Engineer: The target is an HNH endonuclease from Caudoviricetes, possibly just one domain of it. The site spans helices, strands and loops, and the binder is a nanobody.

Target sequence: MNLPEHISSKLVYEQRSERVSTPCWVWTGCTTDNGYAISSVGGEQLVHRGVYRLLVGEITEETLDHLCLIKTCVNPEHMDPCSYQENKRRGMALRETCRFGHELDGVRKRPNGATSRYCKQCQARFQREARVRKKAAA

Starting nanobody: QVQLQESGGGLVQPGGSLRLSCAASGFDVGYSIMSWVRQAPGEGREWVSSILPPRGRTYYADSVKGRFTIARDNVKNTLYLLMDSLKSDDTAVYYCARLDPELFGYSWGQGTQVTVSS

Structure prediction before any mutation:
Amino acid sequence: MNLPEHISSKLVYEQRSERVSTPCWVWTGCTTDNGYAISSVGGEQLVHRGVYRLLVGEITEETLDHLCLIKTCVNPEHMDPCSYQENKRRGMALRETCRFGHELDGVRKRPNGATSRYCKQCQARFQREARVRKKAAA
Amino acid sequence: QVQLQESGGGLVQPGGSLRLSCAASGFDVGYSIMSWVRQAPGEGREWVSSILPPRGRTYYADSVKGRFTIARDNVKNTLYLLMDSLKSDDTAVYYCARLDPELFGYSWGQGTQVTVSS
Repeated sequence: MNLPEHISSKLVYEQRSERVSTPCWVWTGCTTDNGYAISSVGGEQLVHRGVYRLLVGEITEETLDHLCLIKTCVNPEHMDPCSYQENKRRGMALRETCRFGHELDGVRKRPNGATSRYCKQCQARFQREARVRKKAAA
Repeated sequence: QVQLQESGGGLVQPGGSLRLSCAASGFDVGYSIMSWVRQAPGEGREWVSSILPPRGRTYYADSVKGRFTIARDNVKNTLYLLMDSLKSDDTAVYYCARLDPELFGYSWGQGTQVTVSS
């Protein structure tokens, strides 16, 4: 159960969001006018939906919400099926917690000079898991 | 090192039940998409079930709906497959799988054999 090469070759694994502690699967191919990844995959035209169908299962709700808020992310771990009304509500609300309910207790300065919040606990977990993966690969 | 070790397979009569376990290390199962897949002799791997973070949303193949239950225990870092009403068609090697974020795909354990025969 791997992605087709025409999809996986256009993904970059990169931390792009303060809302989640794990990196996005950032699409580098064509996008819609609204900024969503577009390519035929998994019976879908939107890549995040097609990837979800291939790696997770059928989408039974109206939408897949991007928990990371990065429109070009197609990482199914960052997707949450929900109603259109709930997706719209979440997009308008600022939350003080991460996707796992933890406090956003970290602060970092972005390259553009703005500050952002993140979850220290989730970031530490991701970094620990990444070290284990790199050690196993060496 | 990421490791997945399946256990709990065995020989069972049709209609019987088994619980498969997958002990995981090197990552937290509660933060990963985890799946069960199976492979019958002479066939390709067939997806069985998945469980998603953070809320534990579950998905099942049509062939196992209503009979199998995927679950996880985040304290023990263990994934389970509870199999009820087993049929001979369920005979296969069952693999625990984790969506590996850097591979854009799944990685697998070594598997555990389930045999359903009278």

How does it sit on the target?

Analyst: Its CDR3 lies against target M1, L11, Y13, W25 and L55, while CDR2 meets target Y52, V56 and D80, and CDR1 reaches E77, F100 and R125. Numbering is sequential along each chain, not an antibody scheme. Structures and binding changes alike are computed, reflecting how a prediction model rates each variant's interface, and none is measured.

Engineer: What does the nanobody mutation P101E do?

Analyst: It is predicted to be deleterious, so the start remains the running best. In CDR3, the proline rests against target Y13 and makes a backbone hydrogen bond to W25. The glutamate variant has no reliable pose, so repulsion from nearby target E77 is only a possible explanation.

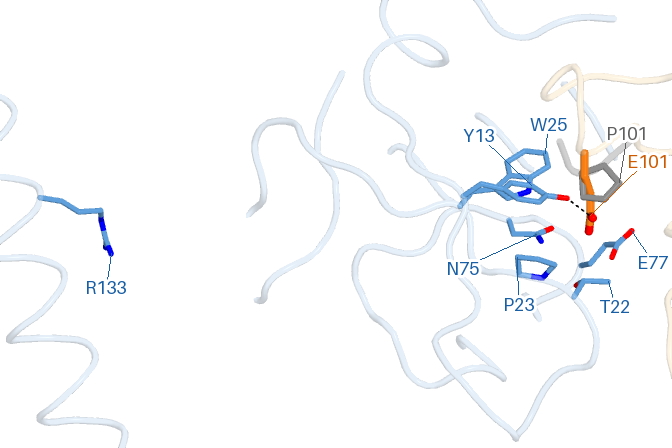
P101E is shown with the old side chain in gray, the new one in orange, and target residues including Y13, W25 and E77 in blue. These views use one predicted model apiece and draw its polar contacts as dashes; the text goes by what most predictions agree on, which may be fewer bonds.

Engineer: What about L52T, in CDR2?

Analyst: This is predicted to be strongly beneficial and becomes the running best. Leucine packs against target Y52 and V56, whereas threonine only grazes them, and binder S50 gains a hydrogen bond to the V56 backbone. The smaller side chain may let the neighbouring strand settle against the target.

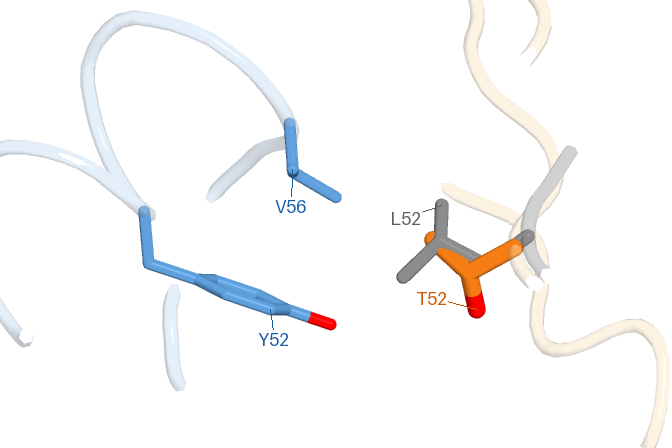
L52T is shown beside target Y52 and V56.

Engineer: With T52 in place, how does F104L fare?

Analyst: The prediction is strongly deleterious. This CDR3 phenylalanine lies against target L11, Y13 and W25. Leucine keeps L11 and W25 but loses Y13, which suggests that a hydrophobic side chain needs the breadth of a ring to cover this patch. F104 stays.

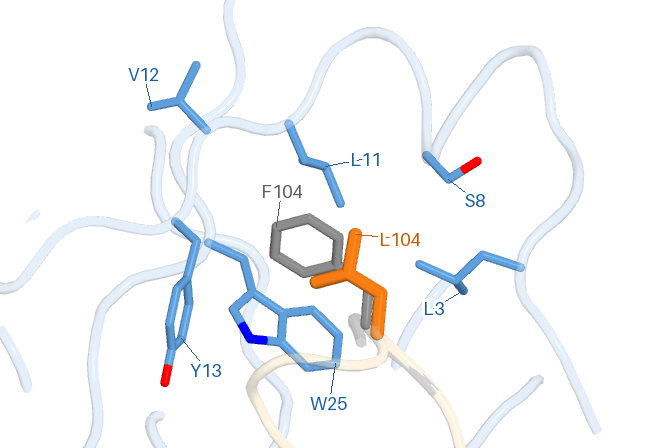
F104L is shown with target residues including L11, Y13 and W25.

Engineer: And Y106V, further along CDR3?

Analyst: It is predicted to be strongly deleterious and is dropped. The tyrosine packs against target M1 and L55, with a main-chain hydrogen bond to M1 and a hydrogen bond to the L55 backbone. The variant cannot be placed with confidence, but valine presumably lacks the reach and polar tip this spot favors.

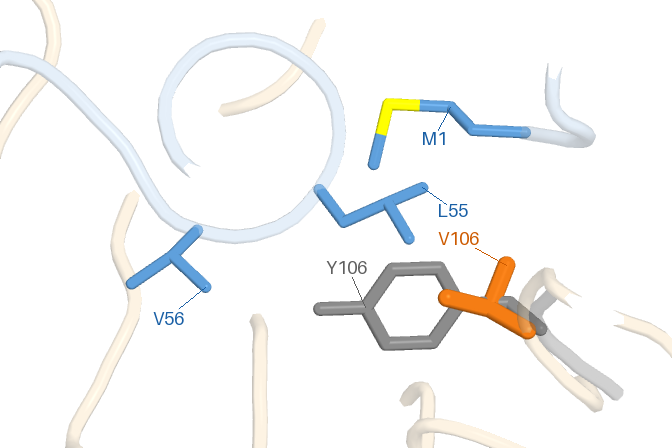
Y106V appears next to target M1, L55 and V56.

Engineer: What happens with Y31L+R98H+Y106E?

Analyst: Together they are predicted to be strongly deleterious, and none is kept. In the running best, Y31 in CDR1 touches target F100, H102 and R125, R98 in CDR3 sits near the like charge of target R133, and Y106 holds target M1 and L55. No dependable pose emerges. Losing Y106 is a plausible cause given the previous trial, but the mutations cannot be separated.

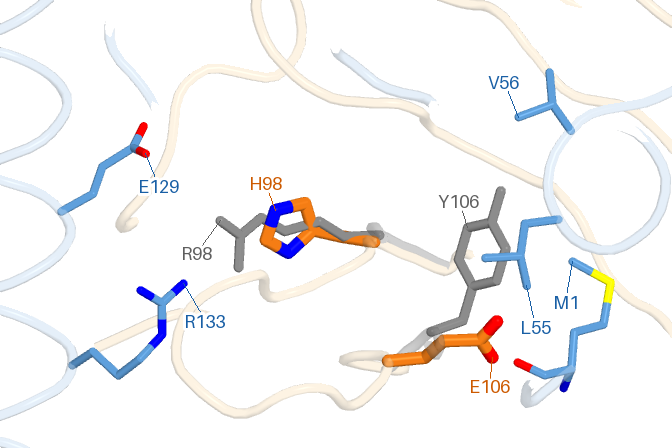
Y106E and R98H are laid onto the earlier design's pose, with target M1, L55, V56, E129 and R133.

Engineer: How does P101L compare with the running best?

Analyst: It is predicted to be beneficial and is carried forward with T52. Leucine preserves the contact with target Y13 and the backbone hydrogen bond to W25, and adds packing against T22, W25 and E77. Binder R98 also gains a salt bridge to target E129. The longer side chain seems to fill space that proline leaves empty.

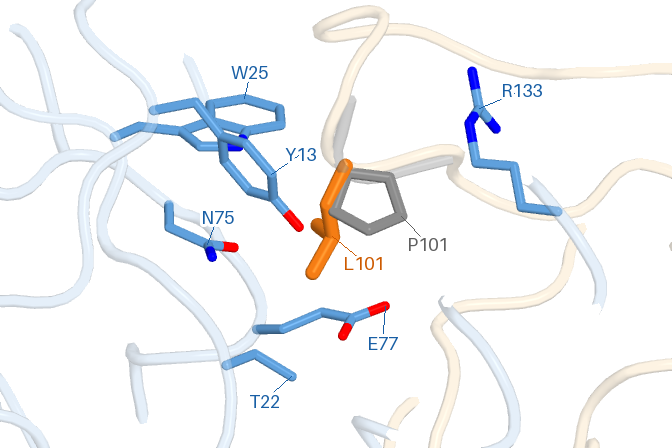
P101L is shown among target residues including Y13, T22, W25 and E77.

Engineer: What about Y31R+I33T+P54S, across CDR1 and CDR2?

Analyst: The combination is predicted to be beneficial, and all three join the running best. T33 gives up isoleucine's packing against target V56 and P76, but keeps its contacts with E77 and adds a hydrogen bond there. Binder P53 now leans on E77 too. R31 loses the tyrosine's contacts with target F100, H102 and R125 and only brushes E77, while S54 loses proline's contacts with target R99 and F100. Binder F27 and D28 lose contact with target E129, which also separates D28 from a like charge. A better polar fit around E77 may outweigh the losses, though no single mutation can take the credit.

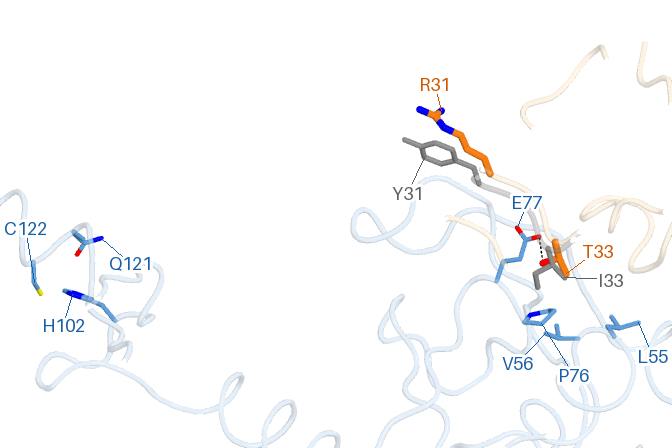
I33T and Y31R are shown with target residues including V56, P76, E77 and H102.

Engineer: On that background, what does L101V do?

Analyst: Valine is predicted to be strongly deleterious, so leucine stays. It retains the packing and backbone hydrogen bond with target W25 but loses Y13, T22 and E77. It is probably too short, and a new contact between binder L99 and target E77 does not compensate.

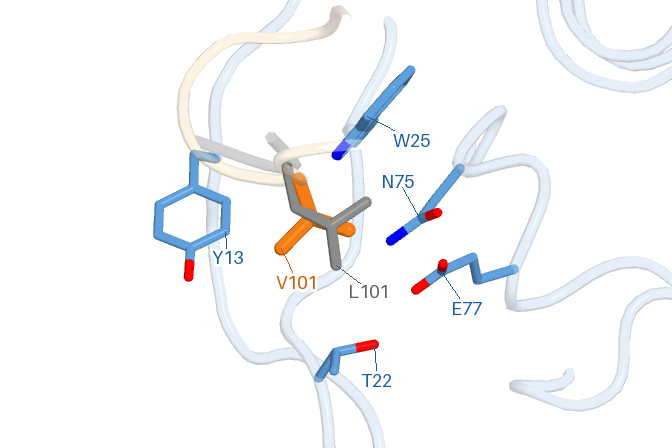
L101V is shown with target Y13, T22, W25, N75 and E77.

Engineer: And L101S?

Analyst: That is also predicted to be strongly deleterious and is set aside. Serine keeps target Y13 and the backbone bond, and adds hydrogen bonds to W25 and N75, but no longer packs against T22, W25 or E77. Elsewhere, binder L99 and W108 pick up target E77 and M1, respectively. The polar bonds appear to be a poor exchange for leucine's bulk.

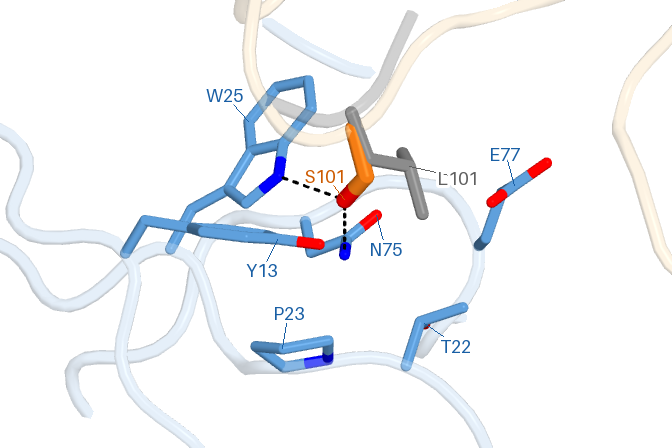
L101S appears among target residues including Y13, W25 and N75.

Engineer: How does T33L+T52L+Y59W turn out?

Analyst: A strongly deleterious effect is predicted, leaving the running best unchanged. T33 hydrogen-bonds to target E77, T52 sits lightly by target Y52 and V56, and CDR2's Y59 hydrogen-bonds to target Y52 while packing against it, V56 and G57. The variant has no trustworthy pose. Leucine at 52 has already fared worse than threonine, and the other enlargements may add crowding.

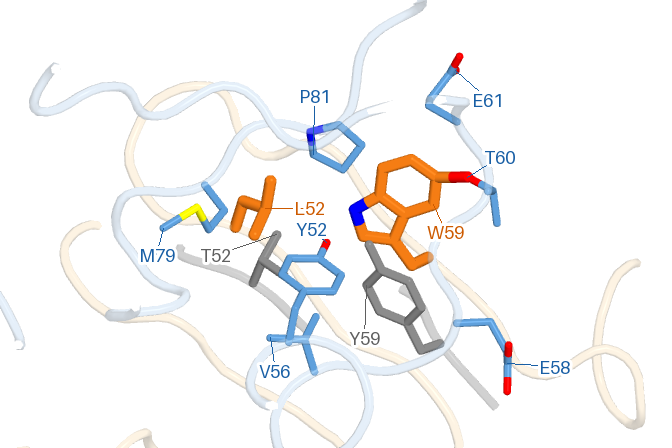
Y59W and T52L are shown with target residues including Y52, V56, E61 and P81.

Engineer: What about T33I+T52K+P53A?

Analyst: This set is predicted to be deleterious and is not kept. I33 packs against target V56, P76 and E77 but loses the hydrogen bonds to E77. Unlike threonine, K52 packs against target Y52 and E77 and bonds to the P76 and M79 backbones. A53 scarcely reaches E77, and binder L101 loses it, though S54 gains a backbone bond there. Binder R55 packs against target D80 but nears the like charge of R90. The rearrangement around E77 may cost more than the added contacts return.

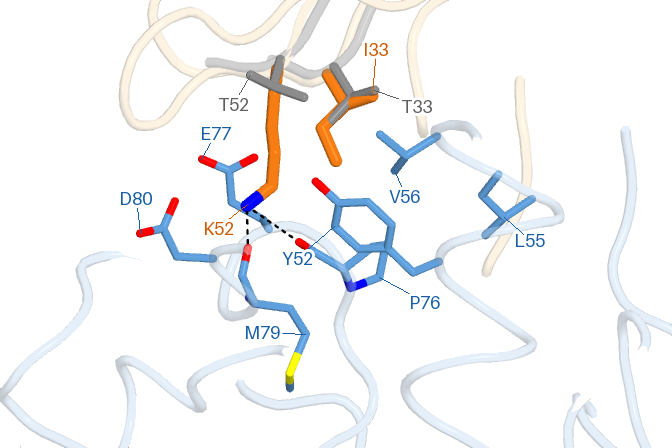
T33I and T52K are shown with target residues including Y52, P76, E77 and M79.

Engineer: What does L101R do?

Analyst: Arginine is predicted to be deleterious, so L101 remains. It keeps target Y13, T22 and the backbone bond to W25, and forms a salt bridge with E77. It stops packing against W25 and E77, which binder L99 now touches. Pairing the charges apparently does not replace leucine's nonpolar fit.

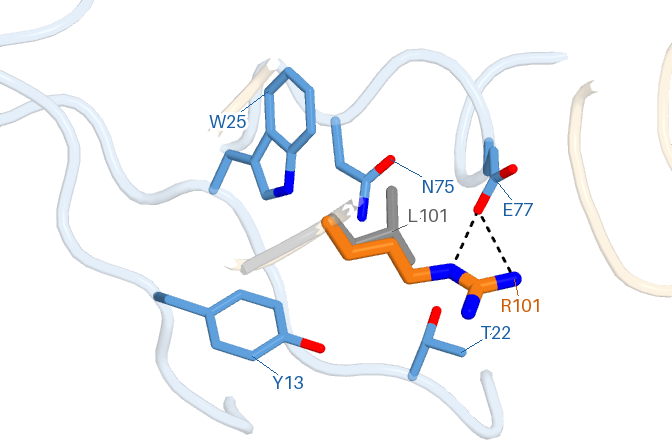
L101R is shown beside target Y13, T22, W25, N75 and E77.

Engineer: And L101I?

Analyst: It is predicted to be strongly deleterious and is dropped. Isoleucine keeps target Y13, W25, E77 and the backbone bond, losing only T22, while binder L99 gains E77. Branching next to the backbone may suit the space poorly, but the contacts do not fully explain so large an effect.

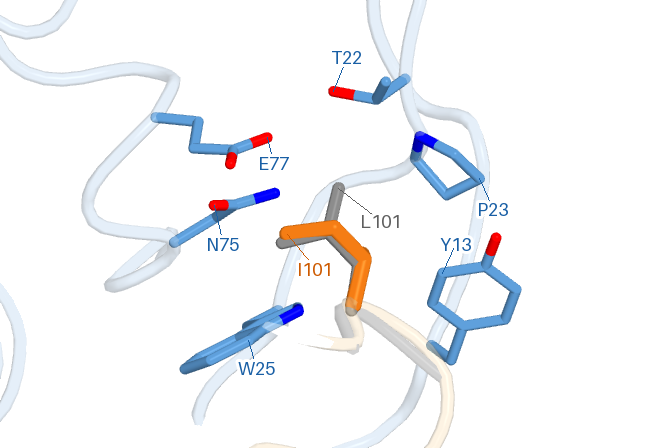
L101I appears with target residues including Y13, T22, W25 and E77.

Engineer: How does L101H fare?

Analyst: The predicted effect is deleterious, and leucine is retained. Histidine packs against the same target residues and hydrogen-bonds to W25, N75 and E77, but the backbone bond to W25 disappears. Binder S50 adds packing with target V56, and L99 with W25 and P76. These contacts do not readily explain the decline, though burying a polar ring may carry a cost.

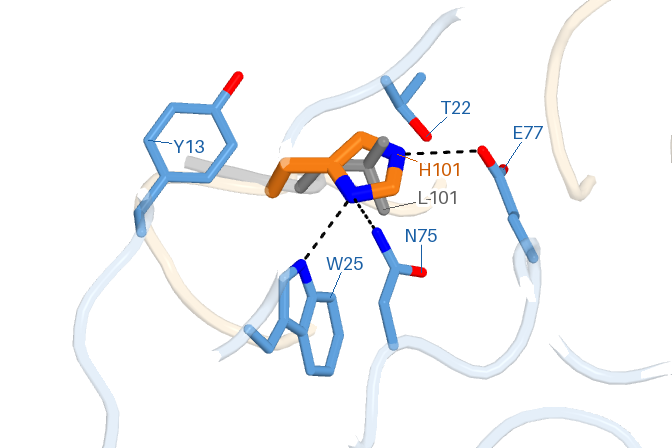
L101H is shown among target Y13, T22, W25, N75 and E77.

Engineer: What about S50I, in CDR2?

Analyst: That mutation is predicted to be strongly deleterious, so S50 stays. Serine hydrogen-bonds to the backbone of target V56. Isoleucine has no hydroxyl and may be too bulky for such a close approach, although its pose is too uncertain to confirm this.

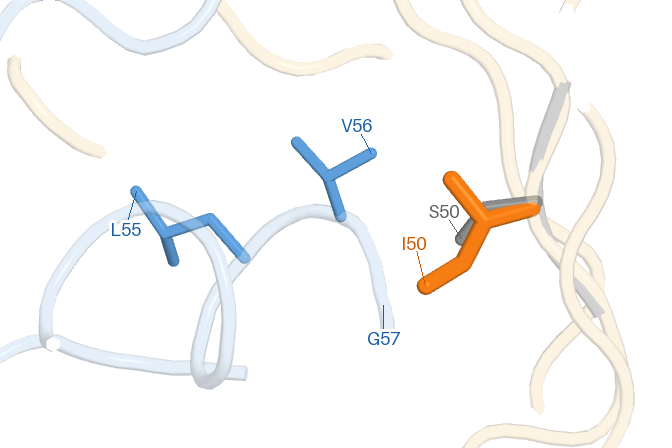
S50I is laid onto the earlier design's pose, beside target L55, V56 and G57.

Engineer: And T33N+F104W+Y106F?

Analyst: This trial is predicted to be strongly deleterious, and nothing carries forward. It alters the residues holding target E77, the L11, Y13 and W25 patch, and M1 and L55, and yields no reliable pose. Phenylalanine lacks the hydroxyl for the bond to the L55 backbone, tryptophan may be too large, and asparagine may meet E77 differently, but their shares are unknown.

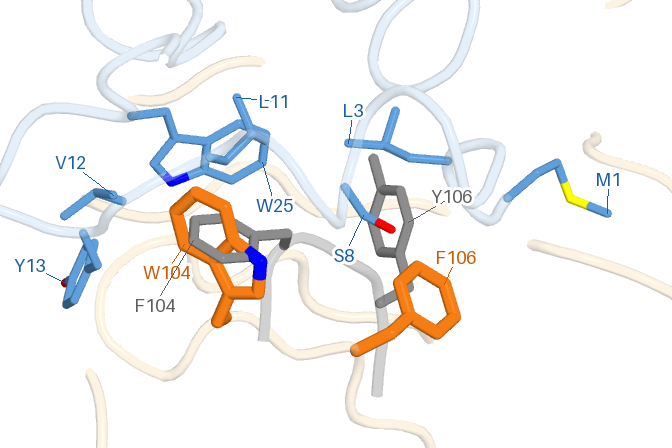
F104W and Y106F are laid onto the earlier design's pose, with target residues including M1, L11, Y13 and W25.

Engineer: Which design is best overall?

Analyst: It is the one carrying Y31R+I33T+L52T+P54S+P101L. Relative to the start, that set is predicted to be strongly beneficial, and the interface is modelled with confidence.

Final nanobody: QVQLQESGGGLVQPGGSLRLSCAASGFDVGRSTMSWVRQAPGEGREWVSSITPSRGRTYYADSVKGRFTIARDNVKNTLYLLMDSLKSDDTAVYYCARLDLELFGYSWGQGTQVTVSS

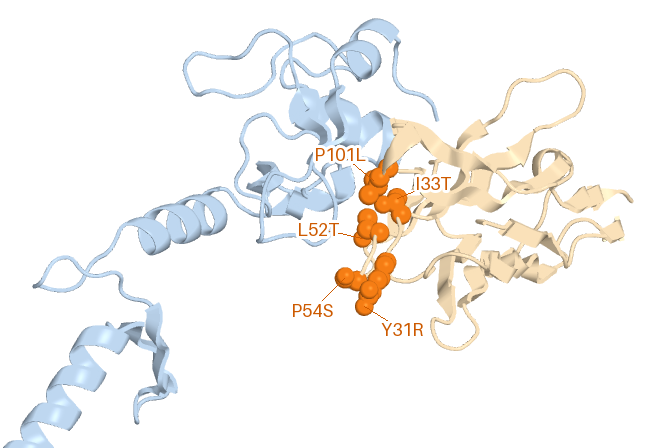
The whole final complex is shown with the target in pale blue, the binder in pale orange, and side chains that differ from the start as orange spheres.

Engineer: What does this target want from a binder?

Analyst: The predictions favor a closely fitted hydrophobic CDR3. That means leucine at 101 against target Y13, T22, W25 and E77, phenylalanine at 104 across L11, Y13 and W25, and tyrosine at 106 on M1 and L55. In CDR2 they favor small hydroxyl-bearing residues, with S50 bonding to the target V56 backbone and T52 apparently leaving it room.

Binder T33 and P53 at target E77, and Y59 at target Y52, also belong to the favored interface, though their evidence comes only from combined mutations. Binder R55 pairs with target D80, but no trial varies it.

The predictions argue against bulky replacements at 50 or 52, aliphatic residues in place of the rings at 104 and 106, and short, beta-branched, polar or charged residues at 101. At that position they favor leucine's shape even over extra hydrogen bonds or a salt bridge.